# Mutating a nanobody against a Streptomyces ANTAR domain-containing protein

The target, an ANTAR domain-containing protein from Streptomyces: MQSPAPRSRFTELSTATVHPGLAEAEHSRLSHVLAARSTLRMAEGALMVLGPMPLDDAARCLVGLSRMLTMHAHVVAEHVLDLVQGKPVPAHVGDALQAVLSQYRT

The starting nanobody, numbered sequentially rather than by antibody convention: QVQLVESGGGLVQAGGSLRLSCAASGFTISNNVVAWYRQAPGKQRELVAAIINGNITLYADFVKGRFTISRGNAKNTVYLQMNSLSVEDTAVYYCATGDPDDESFEYDYWGQGTQVTVSS

The predicted pose of the binder on its target:
Amino acid sequence: MQSPAPRSRFTELSTATVHPGLAEAEHSRLSHVLAARSTLRMAEGALMVLGPMPLDDAARCLVGLSRMLTMHAHVVAEHVLDLVQGKPVPAHVGDALQAVLSQYRT
Amino acid sequence: QVQLVESGGGLVQAGGSLRLSCAASGFTISNNVVAWYRQAPGKQRELVAAIINGNITLYADFVKGRFTISRGNAKNTVYLQMNSLSVEDTAVYYCATGDPDDESFEYDYWGQGTQVTVSS
């Protein structure tokens, strides 16, 4: 399981049962891969589920919100990911996201 | 070549209504972000409303349900219906658009603006 690198592995992502440290290592490696990828892609996935909305709509929502909130799209994406994790987001960002999502929930 | 032309501004009494139009040529607005901004004398330009993804709408807090942004189905036109106007709404209103696939947050094109004047 190798690895790496810090570790290997893995392998076989099968079960996190016998070794709690192995489950944590898999989680850490997944988090590293996700951090190495564009946060835009992850936020698009979150929006697809939350709307629900199609992938093209999710991508365009991030760009549209970026323009409206005057912040880079990857910063909006970080806020989307914080929101789905139950972390605080700036109020004006949360309000804009809720306005978009409420229009898809029918 | 993308071109935006605003129309529908004018003088209206407080409490009245106006409908602004933003006509686009050179692209299909159904996929683009279109926004209305306004600028009063001595103030910074501020967002009023935006439409994305066909029919998803966003509004500034000061709008408070008085304005409605929409797009025409068969035309490259976006409208801003403004109701319950007050003197504080007096400004030049601009429409702006950007390519939804461009990850920049800048708008690529702006119209020349249409004057809205609300008299008490």

All structures and binding changes described here are computational predictions, not experimental observations.

## P100E

Pro100, in the binder's CDR3, rests against target Arg60. Incorporating P100E is predicted to leave affinity about the same, so the starting design remains the reference. Glu100 still lies against Arg60 without forming a salt bridge, and binder Phe105 picks up target Met71. Simply putting opposite charges side by side seems to earn little.

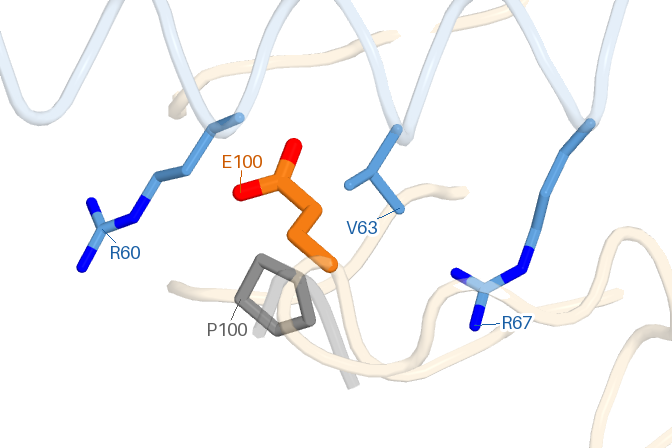
P100E, with the old side chain in gray, the new one in orange, and target Arg60, Val63 and Arg67 in blue. The close-ups each come from a single predicted structure, whose polar contacts are dashed; the discussion ignores those that don't recur across predictions.

## V33D

Val33 in CDR1 only grazes target Gly64 and Arg67. Our model suggests that V33D enhances recognition of the target, and this mutant becomes the reference. Asp33 forms a salt bridge with Arg67, the likely source of the gain. Binder Ile52 and Asn53 also settle onto target Gly64 and Cys61, respectively, while binder Phe105 leaves Arg67.

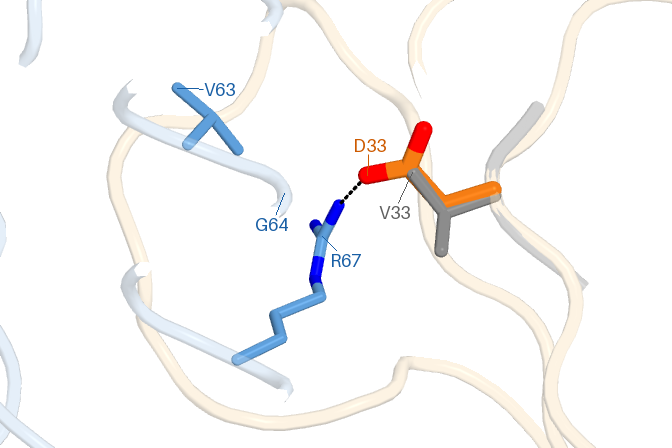
V33D beside target Val63, Gly64 and Arg67, with the old binder laid onto the new pose.

## Y107F

Tyr107 in CDR3 lies against target Arg67. The computed binding call for Y107F is a loss, so the tyrosine stays. Phe107 keeps the same packing, and the contacts offer no explanation. Since only the hydroxyl has been removed, a polar role for that group is plausible.

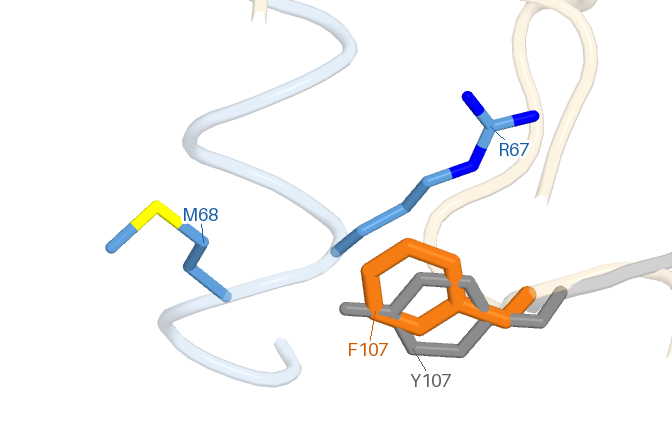
Y107F beside target Arg67 and Met68.

## Y107T

Here the same tyrosine, with its ring on target Arg67, gives way to a small hydroxyl-bearing residue. Introduced into this binder, Y107T is a predicted setback for binding and is dropped. Thr107 has no stable hold on the target. New contacts form around target Arg67 and Met68, but others with Val100, Gln103 and His72 go. A hydroxyl without the ring's reach apparently falls short.

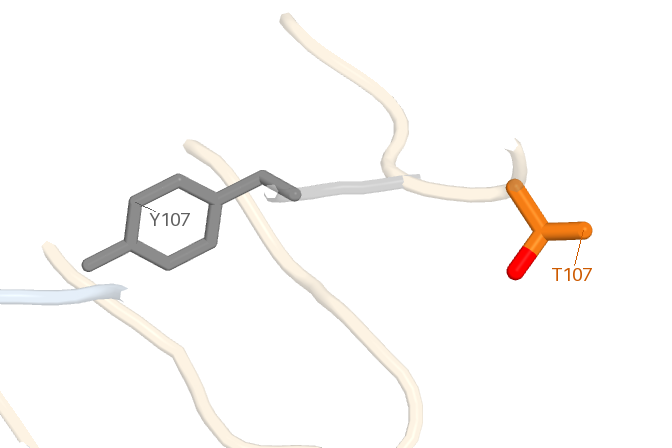
Y107T, with the old binder laid onto the new pose and no target residue near enough to draw.

## P100N

This mutation replaces Pro100, which leans on target Arg60, with a neutral amide. For modelled binding, P100N is harmful, and the reference stands. Asn100 hardly reaches Arg60, and the salt bridges from binder Asp33 to target Arg67 and binder Asp101 to Arg60 are lost. Proline may brace the loop, with glutamate's charge compensating for its removal in a way asparagine cannot.

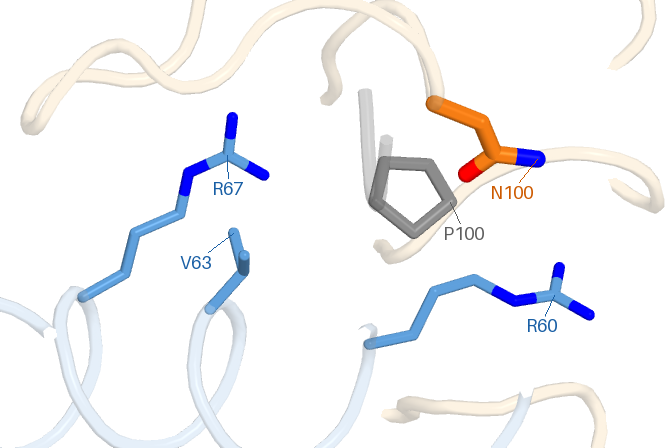
P100N with target Arg60, Val63 and Arg67.

## D102W

Asp102 in CDR3 makes only glancing contact with target Val63 and Arg67. The D102W variant is predicted to bind worse and is set aside. Trp102 does find a hydrophobic patch, formed by target Leu40, Leu62, Val63 and Ala73, but the nanobody shifts and its Asp33 switches from target Arg67 to Arg60. Accommodating the indole probably costs more than the packing returns.

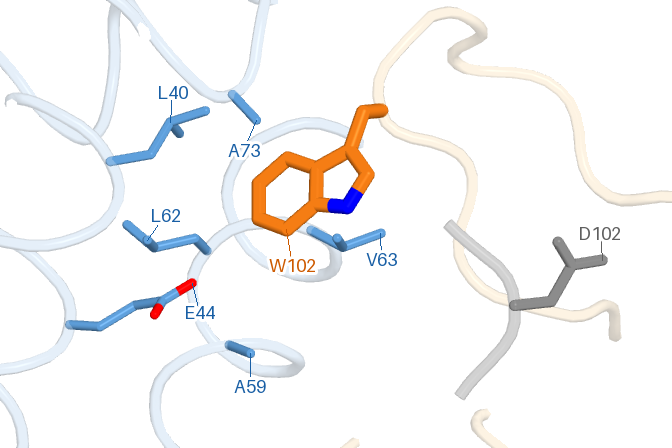
D102W among target Leu40, Leu62, Val63 and Ala73, with the old binder laid onto the new pose.

## E103F

Next along CDR3, Glu103 just brushes target Val63. Incorporating E103F is expected to make no appreciable difference to affinity, and the reference keeps its glutamate. Phe103 reaches target Leu40, Val63 and Ala73 without disturbing other contacts. The patch seems to tolerate an aromatic ring from this position, though the contacts do not show why it goes unrewarded.

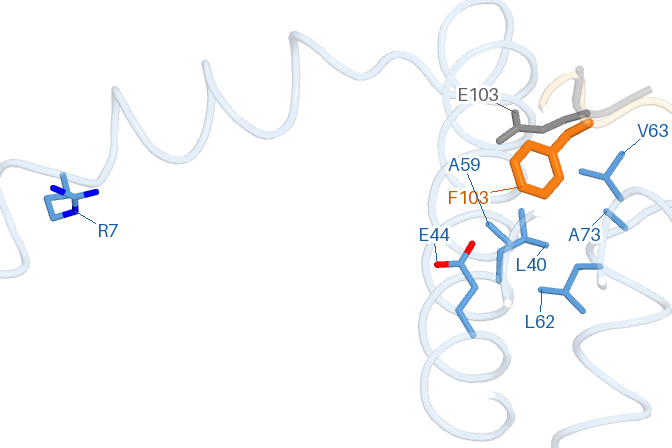
E103F with nearby target residues, including Leu40, Val63 and Ala73.

## I52Y

Ile52 in CDR2 sits on Gly64 and Leu65 of a target helix. Our model suggests that I52Y hinders recognition, so isoleucine is retained. Tyr52 keeps only Gly64, while the binder loses the Asp101 salt bridge to target Arg60 and the Glu106 backbone hydrogen bond to target Arg67. The ring is probably too large for such a close approach to the helix.

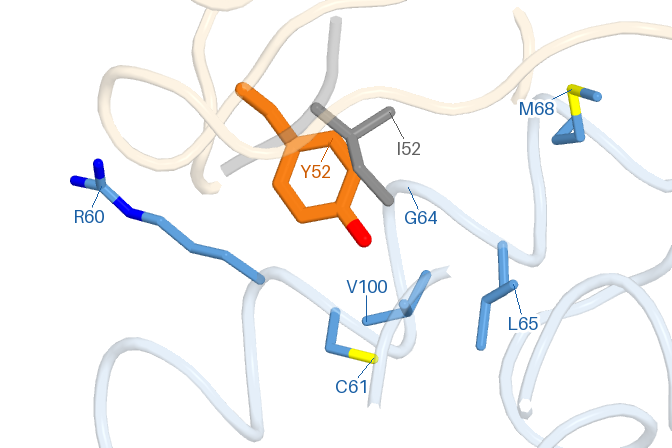
I52Y facing target Cys61, Gly64, Leu65 and Met68.

## D99I

Asp99 in CDR3 hydrogen-bonds to target Arg67 through its backbone. The predicted binding call for D99I is a large loss, and the mutation is discarded. Ile99 makes no lasting contact, the binder moves, its Asp33 trades Arg67 for target Arg60, and its Asp101 loses that arginine. Although the original contact uses the main chain, the aspartate may shape the loop that presents it.

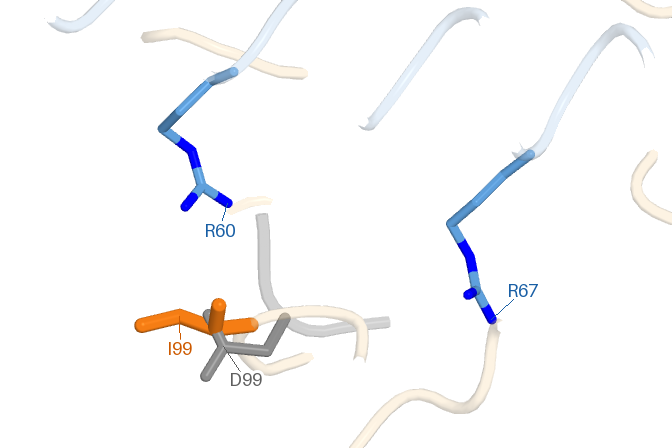
D99I with target Arg60 and Arg67.

## L58R

Leu58 in CDR2 nestles against target Met68, Ala99 and Val100. Introduced into the reference, L58R is a major setback for predicted binding and goes no further. The mutant cannot be placed reliably on the target, so there are no new contacts to interpret. The likely problem is the cost of burying a charge against a nonpolar surface.

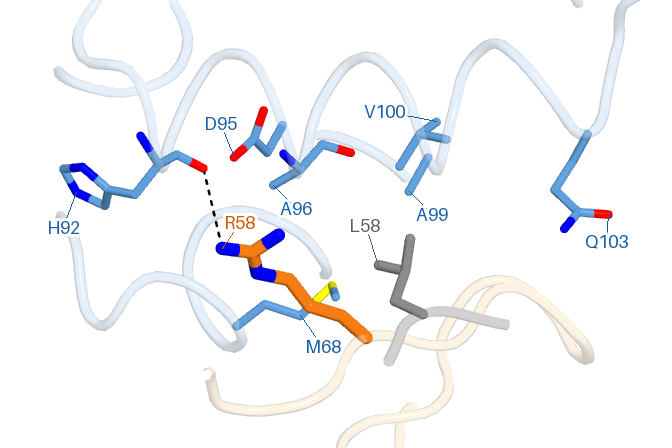
L58R with nearby target residues, including Met68, Ala99 and Val100.

## G54M

Gly54 in CDR2 has no persistent contact with the target. For computed binding, G54M is beneficial, and it joins V33D in the reference. Met54 has no steady partner either, but its neighbour Asn53 gains a hydrogen bond to the backbone of target Cys61 while giving up packing on target Asp57. The effect may be indirect, with the loss of a flexible glycine settling the turn.

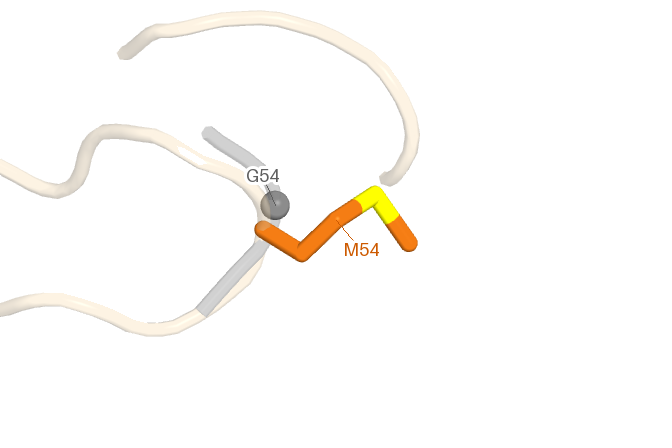
G54M, with no target residue close enough to be shown.

## N53S

Asn53 in CDR2 now hydrogen-bonds to target Tyr104 and the backbones of Asp57 and Cys61, and packs against Arg60 and Cys61. For the N53S variant, the modelled interface binds far worse, so asparagine stays. Ser53 maintains none of these interactions, and the salt bridge from binder Asp101 to Arg60 also goes. Serine presumably lacks the reach and the paired donor and acceptor groups of the amide.

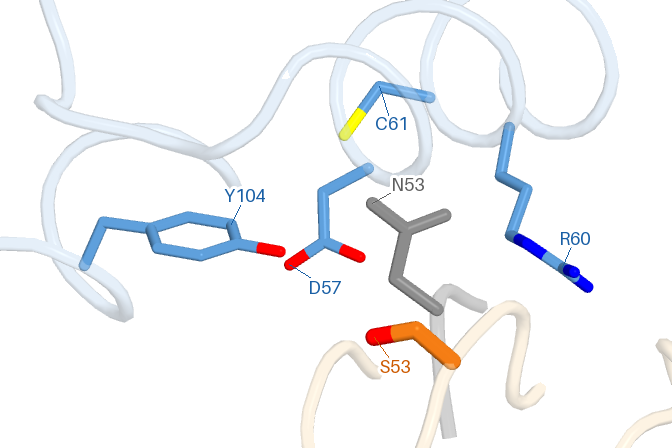
N53S with target Asp57, Arg60, Cys61 and Tyr104.

## D108T

Asp108, near the end of CDR3, scarcely meets target Arg67. Incorporating D108T is predicted to reduce affinity sharply, leaving the reference unchanged. Thr108 has no stable target contact, and over in CDR2, Asn53 loses its bonds to the target backbone. Local contacts do not account for so large an effect, though the aspartate might support the conformation of CDR3.

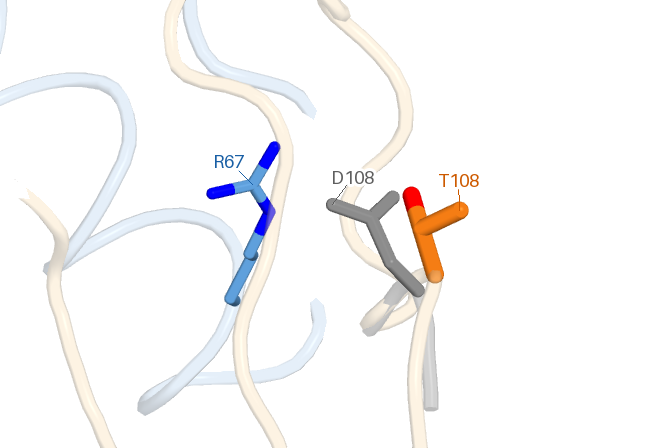
D108T near target Arg67.

## Y107I

This mutant exchanges binder Tyr107, still lying on target Arg67, for a branched aliphatic residue. Our model suggests that Y107I severely hinders recognition, and it is not kept. No trustworthy bound arrangement emerges. Taken with the phenylalanine and threonine mutants, this implies that the position needs ring and hydroxyl together.

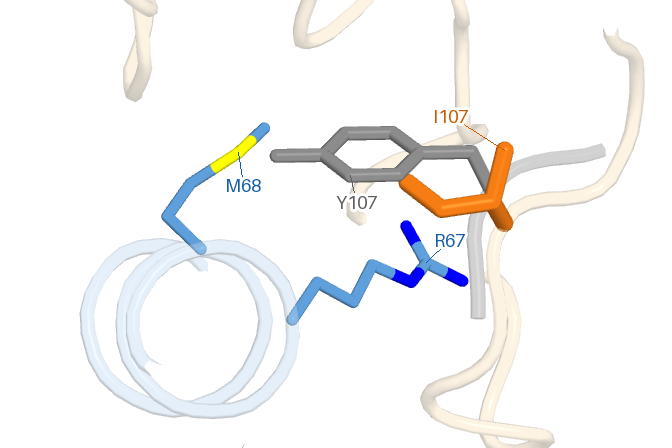
Y107I with target Arg67 and Met68.

## F105P

Phe105 in CDR3 contacts target Ser66 and His72. The computed binding call for F105P is a gain, and it is carried forward with V33D and G54M. Pro105 keeps His72, and the backbone of binder Asp102 gains a hydrogen bond to target Arg67. Proline restricts the main chain and may favor a loop shape that fits around the arginine.

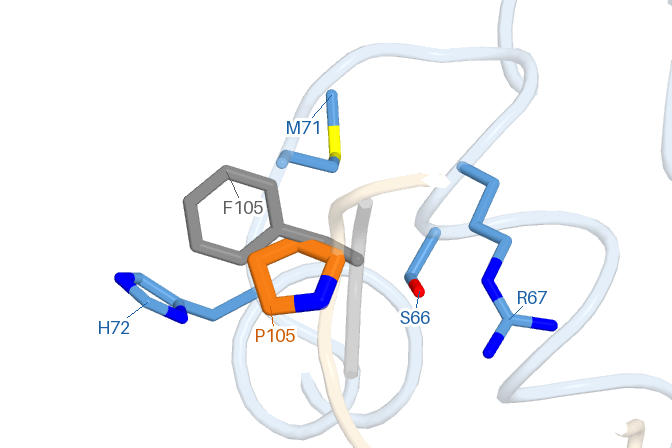
F105P beside target Ser66, Arg67, Met71 and His72.

## L58F

Binder Leu58 covers target Met68, Ala99 and Val100. Introduced into this binder, L58F is a predicted improvement for binding and enters the reference. Phe58 keeps Met68 and Ala99, gives up Val100, and reaches target Leu65 and Ala96. Binder Ile52 also gains Met68, although binder Thr57 loses its backbone hydrogen bond to target Gln103. The broader ring probably fills this hydrophobic surface more fully.

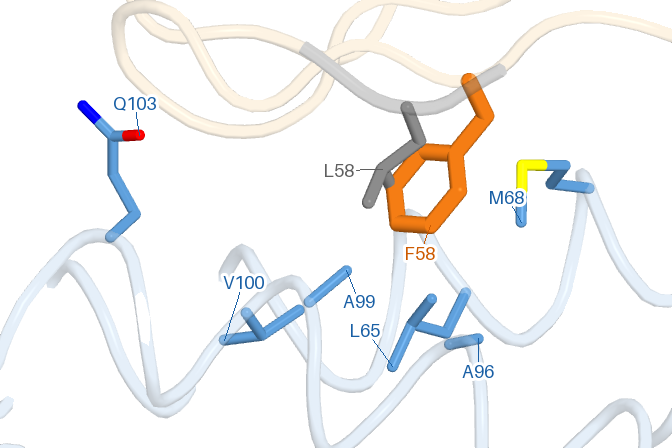
L58F among target Leu65, Met68, Ala96, Ala99 and Val100.

## I52V

Binder Ile52 now touches target Gly64, Leu65 and Met68. For predicted binding, I52V is harmful, and the reference holds. Val52 no longer reaches Met68, binder Phe58 loses Leu65, and binder Asn53 loses its bond to target Cys61. With both valine and tyrosine disfavored, the site appears to select for isoleucine's size and shape.

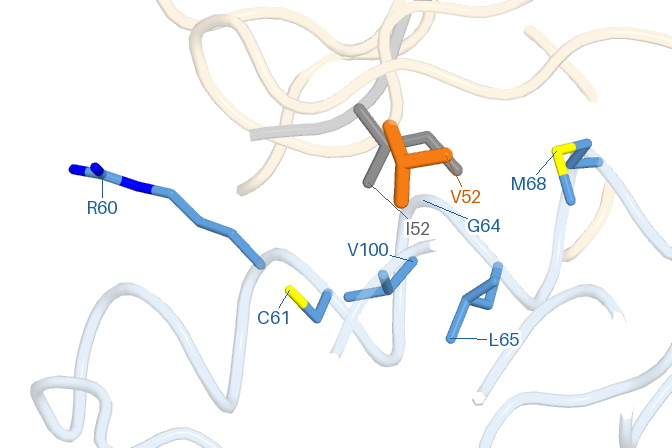
I52V facing target Cys61, Gly64, Leu65 and Met68.

## D33Y

Asp33 in CDR1 lies against target Gly64 and pairs with target Arg67. The D33Y variant is computed to bind far worse and is rejected. Tyr33 touches both residues but cannot make the salt bridge, and binder Asn53 loses its bonds to the target backbone. Lost charge and added bulk probably both contribute.

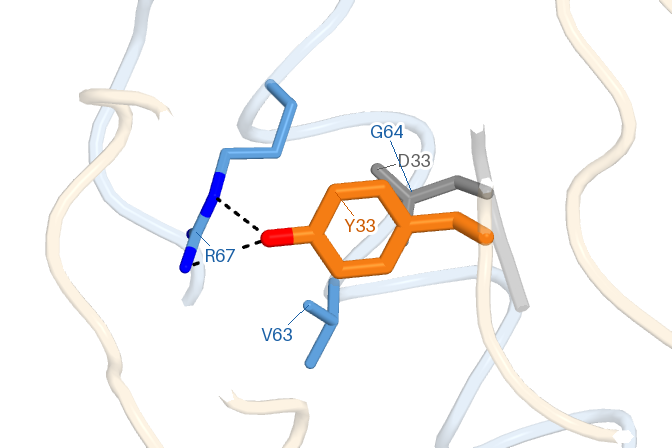
D33Y beside target Val63, Gly64 and Arg67.

## The resulting design and what the target wants

The best design carries V33D+G54M+L58F+F105P. It is predicted to bind far better than the starting nanobody, and its interface is modelled with confidence.

Its sequence: QVQLVESGGGLVQAGGSLRLSCAASGFTISNNDVAWYRQAPGKQRELVAAIINMNITFYADFVKGRFTISRGNAKNTVYLQMNSLSVEDTAVYYCATGDPDDESPEYDYWGQGTQVTVSS

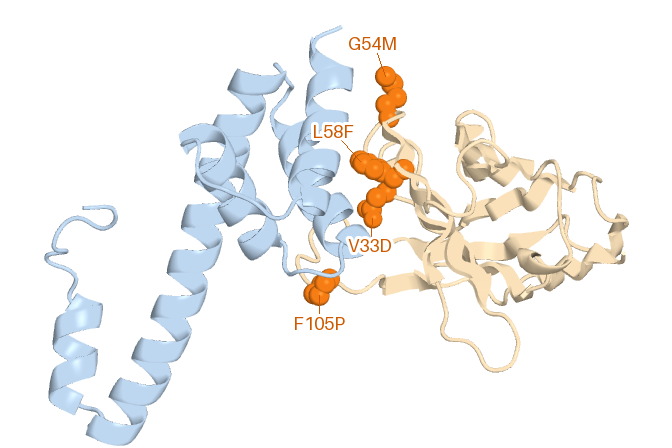
The final complex, with the target in pale blue, the binder in pale orange and the side chains of V33D+G54M+L58F+F105P as orange spheres.

The predictions favor a binder that surrounds target Arg67. In the final complex, binder Asp33 supplies the countercharge, and the backbones of Gly98, Asp99 and Asp102 supply hydrogen bonds. Binder Tyr107 lies against the arginine while bonding to the backbone of target Met68. Proline at 105 and aspartates at 99 and 108 are preferred, probably because they help shape CDR3.

In CDR2, the predictions favor well-fitted hydrophobic residues against target Leu65 and Met68: isoleucine at 52 and phenylalanine at 58. Position 53 calls for asparagine's amide to bond with the target's helix backbone and Tyr104, and methionine is preferred to glycine at 54, apparently for indirect reasons.

The changes to avoid, by these predictions, are a positive charge at binder position 58, bulky aromatics at 33, 52 or 102, shorter side chains at 52 or 53, asparagine at 100, and replacing Tyr107. Extra hydrophobic contact near target Leu40 and Val63 brings no predicted gain, so the priority is to preserve the polar networks around target Arg67 and binder Asn53 while packing snugly against target Met68.